# Antibody variants against an ArsR-type helix-turn-helix protein

The target is an HTH ArsR-type domain-containing protein, a member of a family of DNA-binding transcriptional regulators. The modelled binding site spanned two helices, the loop between them and a neighboring strand.

Target sequence: MALTEGPLDLDRAGRLAGTFKALGDPVRLRLLSMIASAADGEICVCDLTEAFSLTGPTISHHLRILREAGLVHGTRRGTWVYYRALPAELTRLAGVLVADRAALTPA

Starting antibody Fv: VH: EVQLVQSGAEVKKPGSSVKVSCKASGYTFTDYYMHWVRQAPGQGLEWIGEIFPYNGRTKYNQKFKDRATLTVDKSTSTAYMELSSLRSEDTAVYYCARMNWDDDRGAFDVWGQGTLVTVSS VL: DIQMTQSPSSVSASVGDRVTITCKASQSIYDFLAWYQQKPGKSPKLLIYKGGNLASGVPSRFSDSGSGTDFTLTISSLQPEDFATYFCQQVESAPLTFGGGTKVEIK

A model of the two together, with the target as the first chain:
Amino acid sequence: MALTEGPLDLDRAGRLAGTFKALGDPVRLRLLSMIASAADGEICVCDLTEAFSLTGPTISHHLRILREAGLVHGTRRGTWVYYRALPAELTRLAGVLVADRAALTPA
Amino acid sequence: EVQLVQSGAEVKKPGSSVKVSCKASGYTFTDYYMHWVRQAPGQGLEWIGEIFPYNGRTKYNQKFKDRATLTVDKSTSTAYMELSSLRSEDTAVYYCARMNWDDDRGAFDVWGQGTLVTVSS
Amino acid sequence: DIQMTQSPSSVSASVGDRVTITCKASQSIYDFLAWYQQKPGKSPKLLIYKGGNLASGVPSRFSDSGSGTDFTLTISSLQPEDFATYFCQQVESAPLTFGGGTKVEIK
């Protein structure tokens, strides 16, 4: 639901704000980008950690924030959790920010 | 009980190498990063590097990257730290330590007993 | 690299005294700080991990406060077994760095 379609109620605004806060971090944006662009459609936490100077605990912390916001899904495969992006949620968020150009253009 | 048991003290000459072992027990060795830290006499703690036993990948403190080598043997659950081209300032107690990252934790929760390496002519 | 500046370098105190030790990071480490106790001839022992959480078996007289760059370890009522050196450590990113240590001496 786009912002231009009507005022958000408090509950919807709260949930959206939480999701945007999860994205509002350079590390989390980079993690999401790596996960979403993974060649096999998923990537393990061990490979994500290798891409940063950050520690494993720090990467796990950020991944938990993304998972709790509904932006990624983790599946344990043997020893490691593999992450995939959730494209339906990303599409929904993009739709919130899309504005009808005609509605914003003066007559 | 989670334990890290290190090899015994060593006396080395300048220019030589030392290899310290750290045998892990009581947990799944490949699930946790292993770190190496040293402490010169009367001094603070200095991080040398980390190794992930699952895949053998390492990160090093830039200070040590040309002289330190971290390896693991998964079949014996043992981590190794080798330091080459030893100098007198490398005299220190060398520790292995496990990084706990369960439940969003971040700390060295288990340490080896330490290995004194003395470098003297 | 993130520098950790710890003060004081030593303190002499009596049993029952309140002791505070400060640790300052050169850039934000959020709450990714750990505190260790080291007794003479022994390995360091974990006291507090990120978020001010006590490690198992650590008495409640130990606490920390702070986030970002400024952190404080407090021993609310010093006991004879608290004679030791204390180190802070940032665990946010490699290279992992420690404070210079604070030696607590019991009078």
């Amino acid at each position: 639901m786009a912002l231009t379609e009507g005022p958000l109620d408090l509950d919807r605004a709260g949930r959206l704000a939480g999701t945007f806060k999860a994205l509002g971090d350079p590390v989390r944006l980079r993690l999401l980008s790596m996960i979403a662009s993974a060649a096999d459609g998923e990537i393990c936490v061990c490979d994500l950690t290798e891409a940063f100077s950050l520690t494993g605990p720090t990467i796990s912390h950020h991944l938990r924030i993304l998972r709790e916001a509904g932006l990624v899904h983790g599946t344990r495969r043997g020893t490691w959790v593999y992450y995939r992006a959730l494209p339906a949620e990303l599409t929904r968020l993009a739709g919130v920010l899309v504005a009808d150009r005609a509605a914003l253009t003066p007559a | 009980e989670v334990q890290l048991v290190q090899s015994g003290a060593e006396v080395k000459k300048p220019g030589s190498s030392v290899k310290v072992s750290c045998k892990a027990s009581g947990y799944t060795f490949t699930d946790y990063y292993m770190h190496w830290v040293r402490q010169a006499p009367g001094q603070g703690l200095e991080w040398i590097g980390e190794i992930f036993p699952y895949n053998g990948r390492t990160k090093y403190n830039q200070k040590f990257k040309d002289r330190a080598t971290l390896t693991v043997d998964k079949s014996t659950s043992t981590a190794y730290m080798e330091l080459s081209s030893l100098r007198s300032e490398d005299t220190a107690v060398y520790y292995c330590a496990r990084m706990n990252w369960d439940d969003d934790r971040g700390a060295f929760d288990v340490w080896g007993q330490g290995t004194l390496v003395t470098v003297s002519s | 690299d993130i520098q950790m500046t710890q003060s004081p370098s030593s303190v002499s105190a009596s049993v029952g005294d309140r002791v505070t030790i400060t640790c300052k990071a050169s850039q934000s480490i959020y709450d990714f700080l750990a505190w260790y106790q080291q007794k003479p001839g022994k390995s360091p022992k974990l006291l507090i991990y990120k978020g001010g959480n006590l490690a198992s078996g650590v008495p409640s007289r130990f606490s920390d406060s702070g986030s970002g760059t400024d952190f404080t370890l407090t021993i609310s009522s010093l006991q004879p077994e608290d004679f030791a050196t204390y180190f802070c450590q940032q665990v946010e990113s490699a290279p992992l760095t420690f404070g210079g240590g604070t030696k607590v001496e019991i009078k």

None of these antibodies was made or assayed, so all structures and binding effects are predictions. Numbering runs sequentially along each chain and follows no antibody scheme. Each variant was built on, and compared with, the best design so far, called the reference.

In the starting model, CDR-L3 ran along target S53 to T55, and CDR-L1 met target T58 and H61. CDR-H3 covered target P57, while CDR-H2 lay against target C46 and W80.

## CDR-L3 and the target loop

The first variant combined light-chain S93→Y and L96→H and was strongly disfavored by the calculation. In the reference, these CDR-L3 residues rested on target L54 and T55, respectively. The variant could not be placed reliably on the target, so crowding by the two new rings is only a possible explanation.

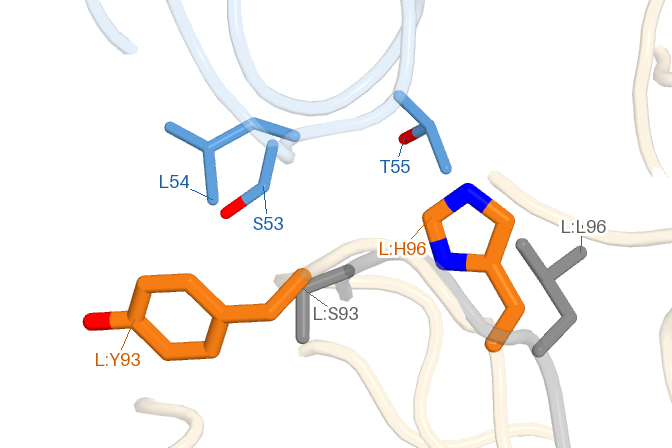
Light-chain S93→Y and L96→H beside target S53, L54 and T55, with old side chains gray, new ones orange and target residues blue. These views use one predicted model apiece and draw its polar contacts as dashes; a bond that most other predictions lack is treated as absent in the text.

Light-chain E92→Y with A94→T was predicted to bind more tightly and became the reference. Both positions kept their backbone hydrogen bonds, 92 to target T55 and T58, and 94 to target S53. The tyrosine also lay against target L54 and T58. This added nonpolar contact may explain the gain, though the threonine's share cannot be separated.

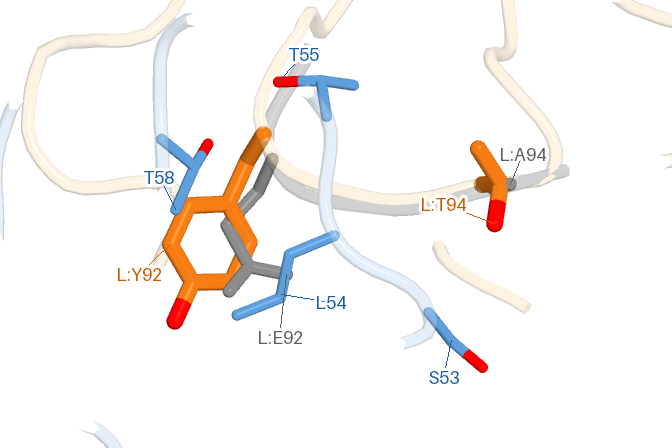
Light-chain E92→Y and A94→T with target S53, L54, T55 and T58.

## Around target P57 and T58

Heavy-chain R105→S and G106→V, in CDR-H3, outperformed the reference in silico and were carried forward. Both old residues had only grazed target P57. The serine made no lasting contact, but the valine settled against the proline ring, a suitable partner for a small hydrophobic group. Nearby, heavy-chain W101 left target G56 and P57 and gained a backbone hydrogen bond to target S60, suggesting that the loop had rearranged.

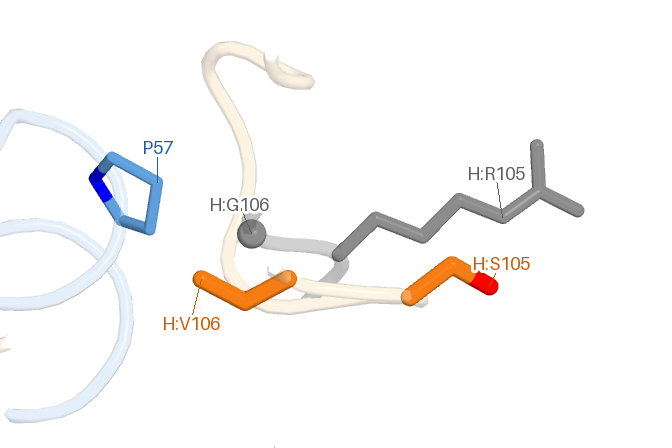
Heavy-chain R105→S and G106→V near target P57.

With light-chain F32→L and V91→Y, predicted binding was weaker. The tyrosine added contact with target P57 and a backbone hydrogen bond to target T58. In CDR-L1, however, leucine reached only target T58, where phenylalanine had also covered H61. Light-chain K50 also came close to target R64, and repulsion between these positive charges may have added to the cost.

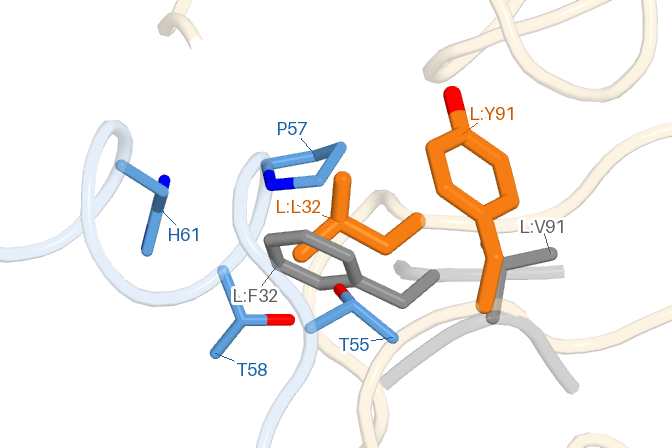
Light-chain F32→L and V91→Y with target T55, P57, T58 and H61.

## CDR-H2 and the surface from target C46 to W80

The pairing of heavy-chain F52→V with light-chain F32→L underperformed by a wide margin in silico. Valine preserved the CDR-H2 contact with target W80, whereas the leucine lost target H61 and scarcely reached T58. A second setback involving this leucine suggested that the light-chain ring mattered, although neither variant isolated it.

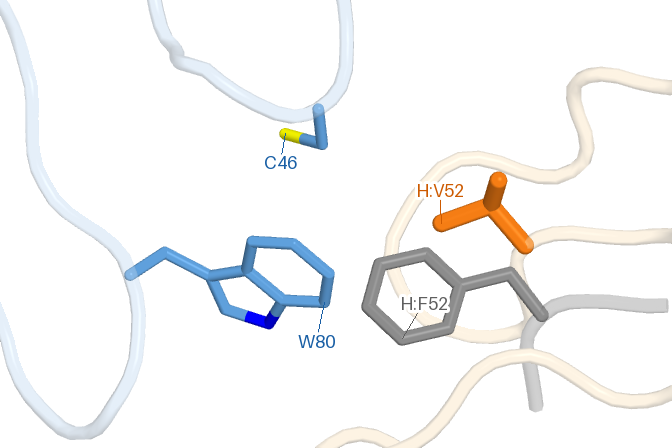
Heavy-chain F52→V beside target C46 and W80.

Heavy-chain F52→I plus M99→E was predicted to bind much more weakly. Isoleucine still met target W80 and also touched C46. In CDR-H3, glutamate took over methionine's place against target P57. Burying a carboxylate beside a proline, which offers it no hydrogen bond, is a plausible source of the penalty.

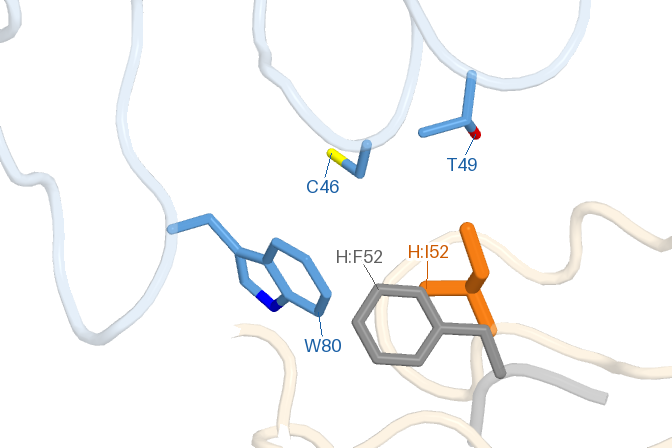
Heavy-chain F52→I with target C46, T49 and W80.

The calculation favored heavy-chain R57→Q with A107→G, and both entered the reference. Glutamine lay against target E50 as arginine had, and position 107 had no stable target contact before or after. These contacts do not explain the gain. The effect may have been indirect, since heavy-chain D31 and W101 now met target T79, and heavy-chain M99 reached target T55.

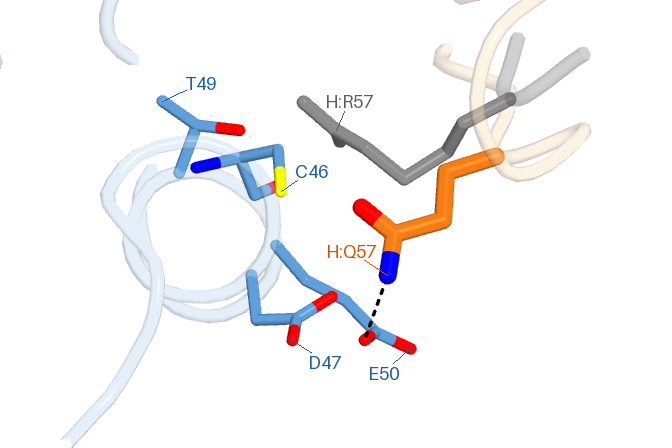
Heavy-chain R57→Q among target C46, D47, T49 and E50.

## The target loop and its flanks

Heavy-chain Y54→I together with light-chain Y92→T was disfavored by the calculation. Isoleucine kept target W80 but lost C46. Threonine preserved the backbone hydrogen bonds of position 92 but gave up the side-chain contacts with target L54 and T58. Either loss of aromatic surface could have been responsible.

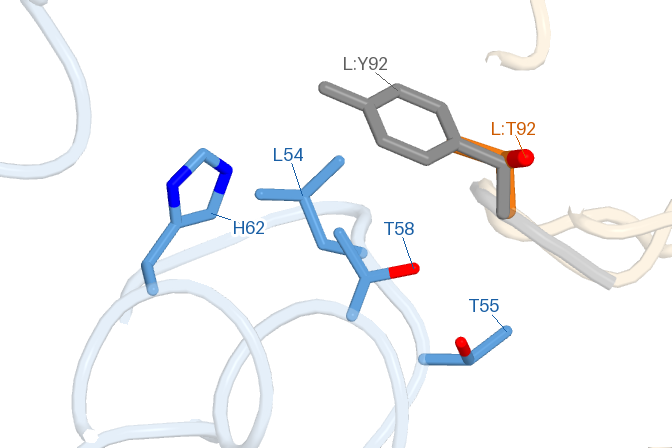
Light-chain Y92→T with target L54, T55, T58 and H62.

Heavy-chain D31→N and light-chain Y92→L left predicted binding about the same, so the reference stood. In CDR-H1, asparagine lost the aspartate's hydrogen bond to target T79. Leucine no longer reached target L54, but retained the backbone bonds and the contact with target T58. Position 92 therefore seemed not to require an aromatic ring.

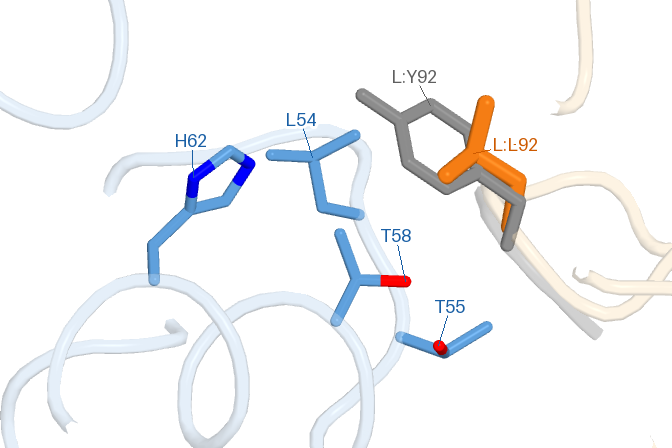
Light-chain Y92→L beside target L54, T55, T58 and H62.

A variant carrying heavy-chain K59→T and light-chain F32→S fell far below the reference in silico. The CDR-H2 lysine had donated hydrogen bonds to the backbone of target T49, F52 and L54, while the light-chain phenylalanine had covered target P57, T58 and H61. No dependable model of the new complex emerged, but both replacements were probably too short for those roles.

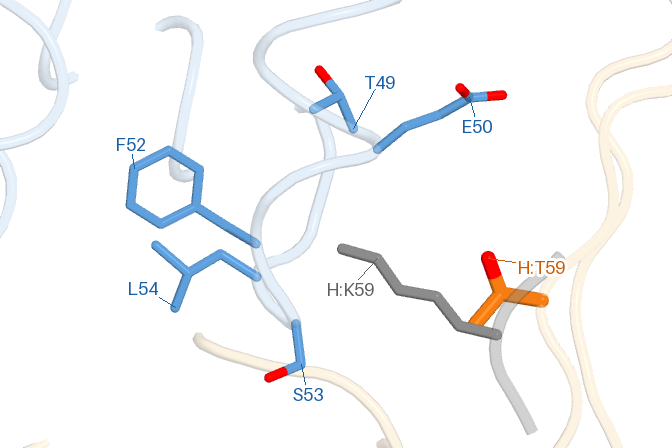
Heavy-chain K59→T with target T49, E50, F52, S53 and L54.

Light-chain V91→H with T94→M was predicted to bind more weakly. Position 91 gained a backbone hydrogen bond to target T58, and the methionine touched target T55. Elsewhere, heavy-chain K59 lost its bond to target L54, heavy-chain M99 left target T55, and light-chain F32 left target P57. The larger side chains may have displaced their neighbors.

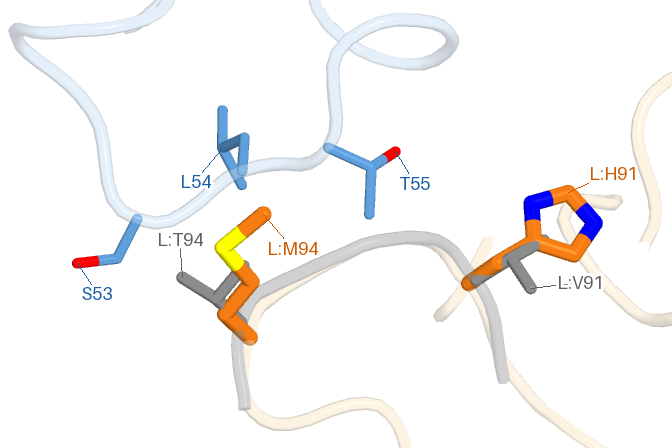
Light-chain V91→H and T94→M along target S53, L54 and T55.

## Target W80 and the adjoining helix

Heavy-chain F52→I, this time with light-chain S93→A, was favored by the calculation, and both changes were kept. Isoleucine held target W80 but not C46, and alanine only brushed the loop where serine had rested on target L54. The benefit may have come from their surroundings: heavy-chain T30 formed a backbone hydrogen bond to target W80, heavy-chain Y33 leaned on that tryptophan, and heavy-chain Y54 bonded to target Y82. The result also pointed to M99→E as the likelier liability in the earlier isoleucine variant.

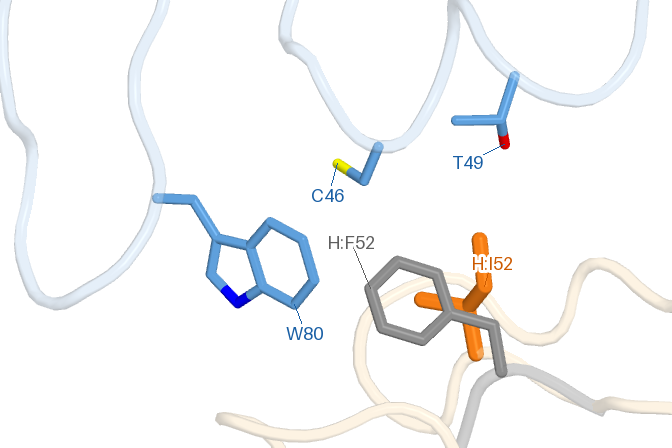
Heavy-chain F52→I near target C46, T49 and W80.

In CDR-H3, heavy-chain D102→P and D103→S underperformed in silico. Position 102 made only glancing contact in either form. The aspartate at 103 had lain against target S60 and H61 and formed a salt bridge with target R64, all of which serine lost. Heavy-chain W101 also lost its bond to target S60, perhaps because proline reshaped the loop.

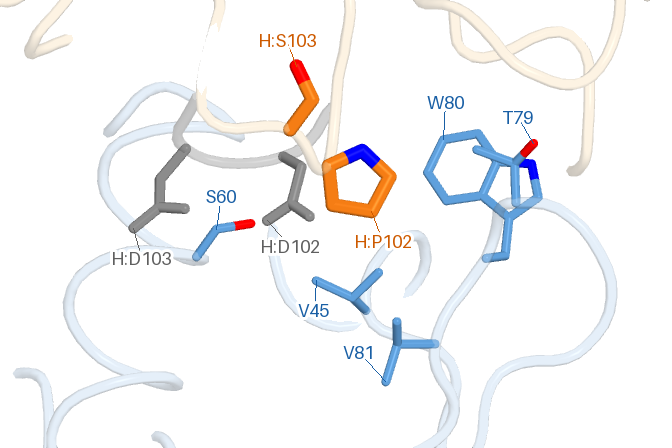
Heavy-chain D102→P and D103→S, with the old binder laid onto the new pose, near target V45, S60, T79, W80 and V81.

Much weaker binding was predicted for heavy-chain M99→R with light-chain F32→Y. Both original residues had bordered target P57, and the phenylalanine also covered target T58 and H61. The variant's placement was too uncertain to assign contacts. A charge at 99 may again have been unwelcome, though the tyrosine's extra hydroxyl could also have interfered.

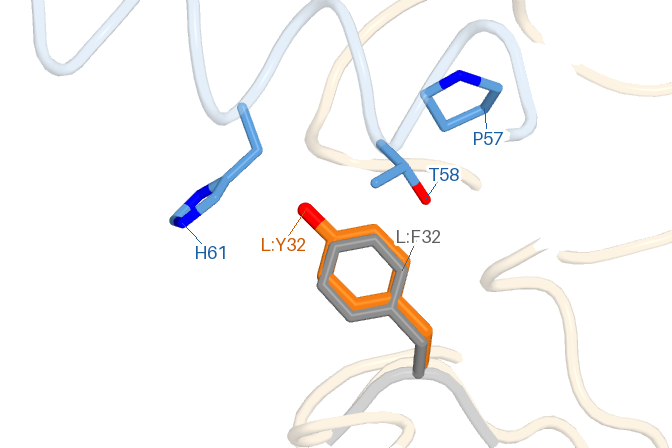
Light-chain F32→Y with target P57, T58 and H61.

The calculation disfavored heavy-chain N55→S combined with W101→Y. Serine lost the asparagine's CDR-H2 hydrogen bonds to target D47 and the backbone of C46. Tyrosine stayed on target T79 and W80, but exchanged tryptophan's contacts with target V45 and V81 for hydrogen bonds to target R76 and the T79 backbone. The new polar contacts apparently did not repay the losses.

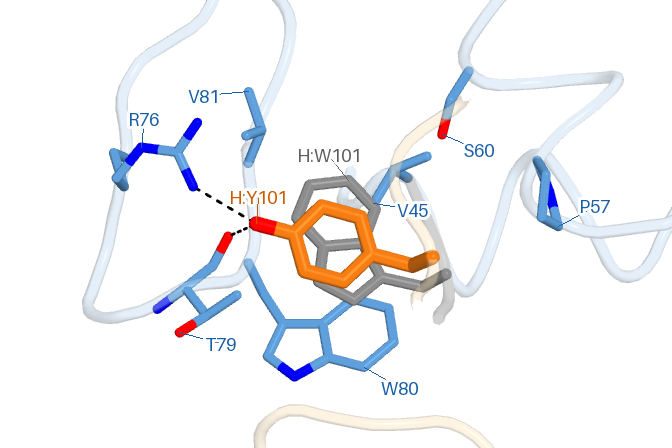
Heavy-chain W101→Y among target V45, S60, R76, T79, W80 and V81.

At the same positions, heavy-chain N55→L and W101→V roughly matched the reference in silico and were not adopted. Leucine replaced the asparagine's hydrogen bonds with nonpolar contact on target C46. Valine kept target T79 and W80 while losing V45, V81 and the bond to S60. Hydrophobic contact may have compensated, and tryptophan did not appear indispensable.

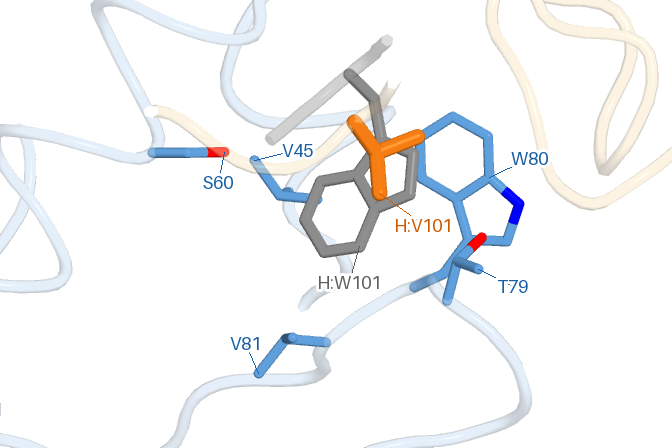
Heavy-chain W101→V with target V45, S60, T79, W80 and V81.

## Across target T58 and W80

Heavy-chain Y54→R with light-chain Y92→V was strongly disfavored by the calculation. Arginine maintained the contacts with target W80 and Y82 but lost C46, while valine kept target T58 and the backbone bonds but lost L54. Leucine at 92 had lost the same contact without an evident penalty, so suspicion fell on the arginine, although valine's branched shape could also have mattered.

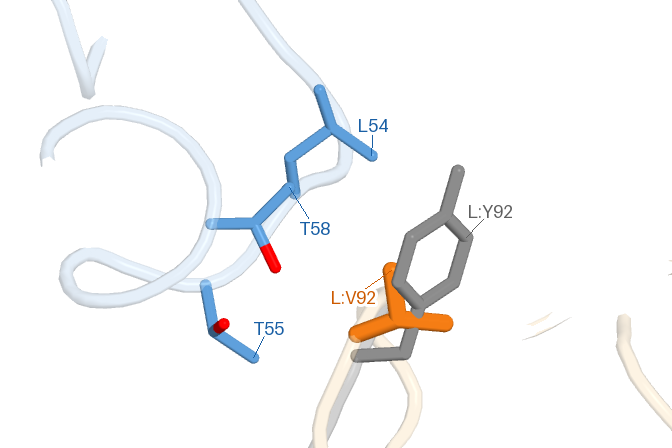
Light-chain Y92→V beside target L54, T55 and T58.

Heavy-chain W101→Y and light-chain F32→L together were predicted to bind far more weakly. Tyrosine retained most of tryptophan's partners, except target V81. Leucine touched target T58 but neither P57 nor H61, and light-chain K50 again approached target R64. The pattern fitted a need for phenylalanine's broad face on this helix.

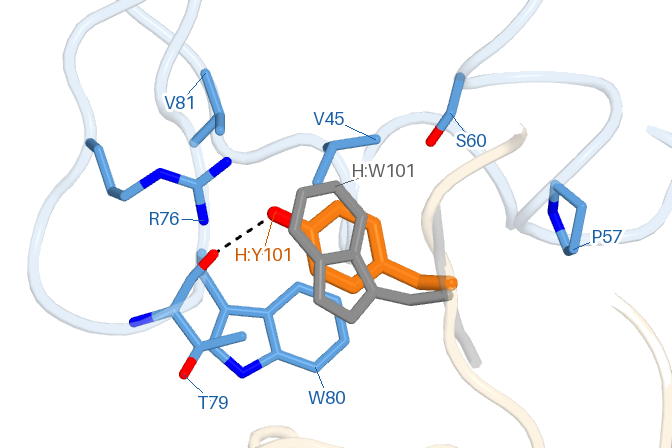
Heavy-chain W101→Y near target V45, S60, T79, W80 and V81.

## The whole interface

The best design overall was the reference established by heavy-chain F52→I and light-chain S93→A, and it far outperformed the start in silico. It also carried heavy-chain R57→Q, R105→S, G106→V and A107→G, and light-chain E92→Y and A94→T. Its interface was modelled with confidence.

Final sequence: VH: EVQLVQSGAEVKKPGSSVKVSCKASGYTFTDYYMHWVRQAPGQGLEWIGEIIPYNGQTKYNQKFKDRATLTVDKSTSTAYMELSSLRSEDTAVYYCARMNWDDDSVGFDVWGQGTLVTVSS VL: DIQMTQSPSSVSASVGDRVTITCKASQSIYDFLAWYQQKPGKSPKLLIYKGGNLASGVPSRFSDSGSGTDFTLTISSLQPEDFATYFCQQVYATPLTFGGGTKVEIK

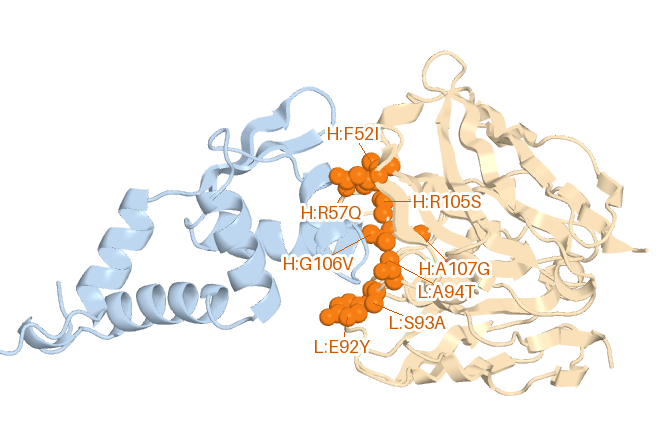
The final complex, with the target pale blue, the binder pale orange and side chains that differ from the start as orange spheres.

Because changes came in pairs, the preferences of single positions remain inferences. Around target P57, the predictions favored nonpolar side chains: heavy-chain M99 and V106, and light-chain F32, which extended over target T58 and H61. Along the target loop, they favored backbone hydrogen bonds from light-chain 91, 92 and 94, with tyrosine or leucine at 92 and compact residues at 91, 93 and 94.

Around target W80 and C46, the favored surface combined heavy-chain Y33, I52 and Y54 with a hydrophobic residue at heavy-chain 101, either tryptophan or, alongside leucine at 55, valine. The favored charged residues had specific partners, notably heavy-chain K59 reaching the target backbone and heavy-chain D103 pairing with target R64.

The predictions argued against variants that put a charge at heavy-chain 99, replaced light-chain F32 or heavy-chain Y54, shortened heavy-chain K59 or D103, or added bulky side chains to CDR-L3 outside position 92.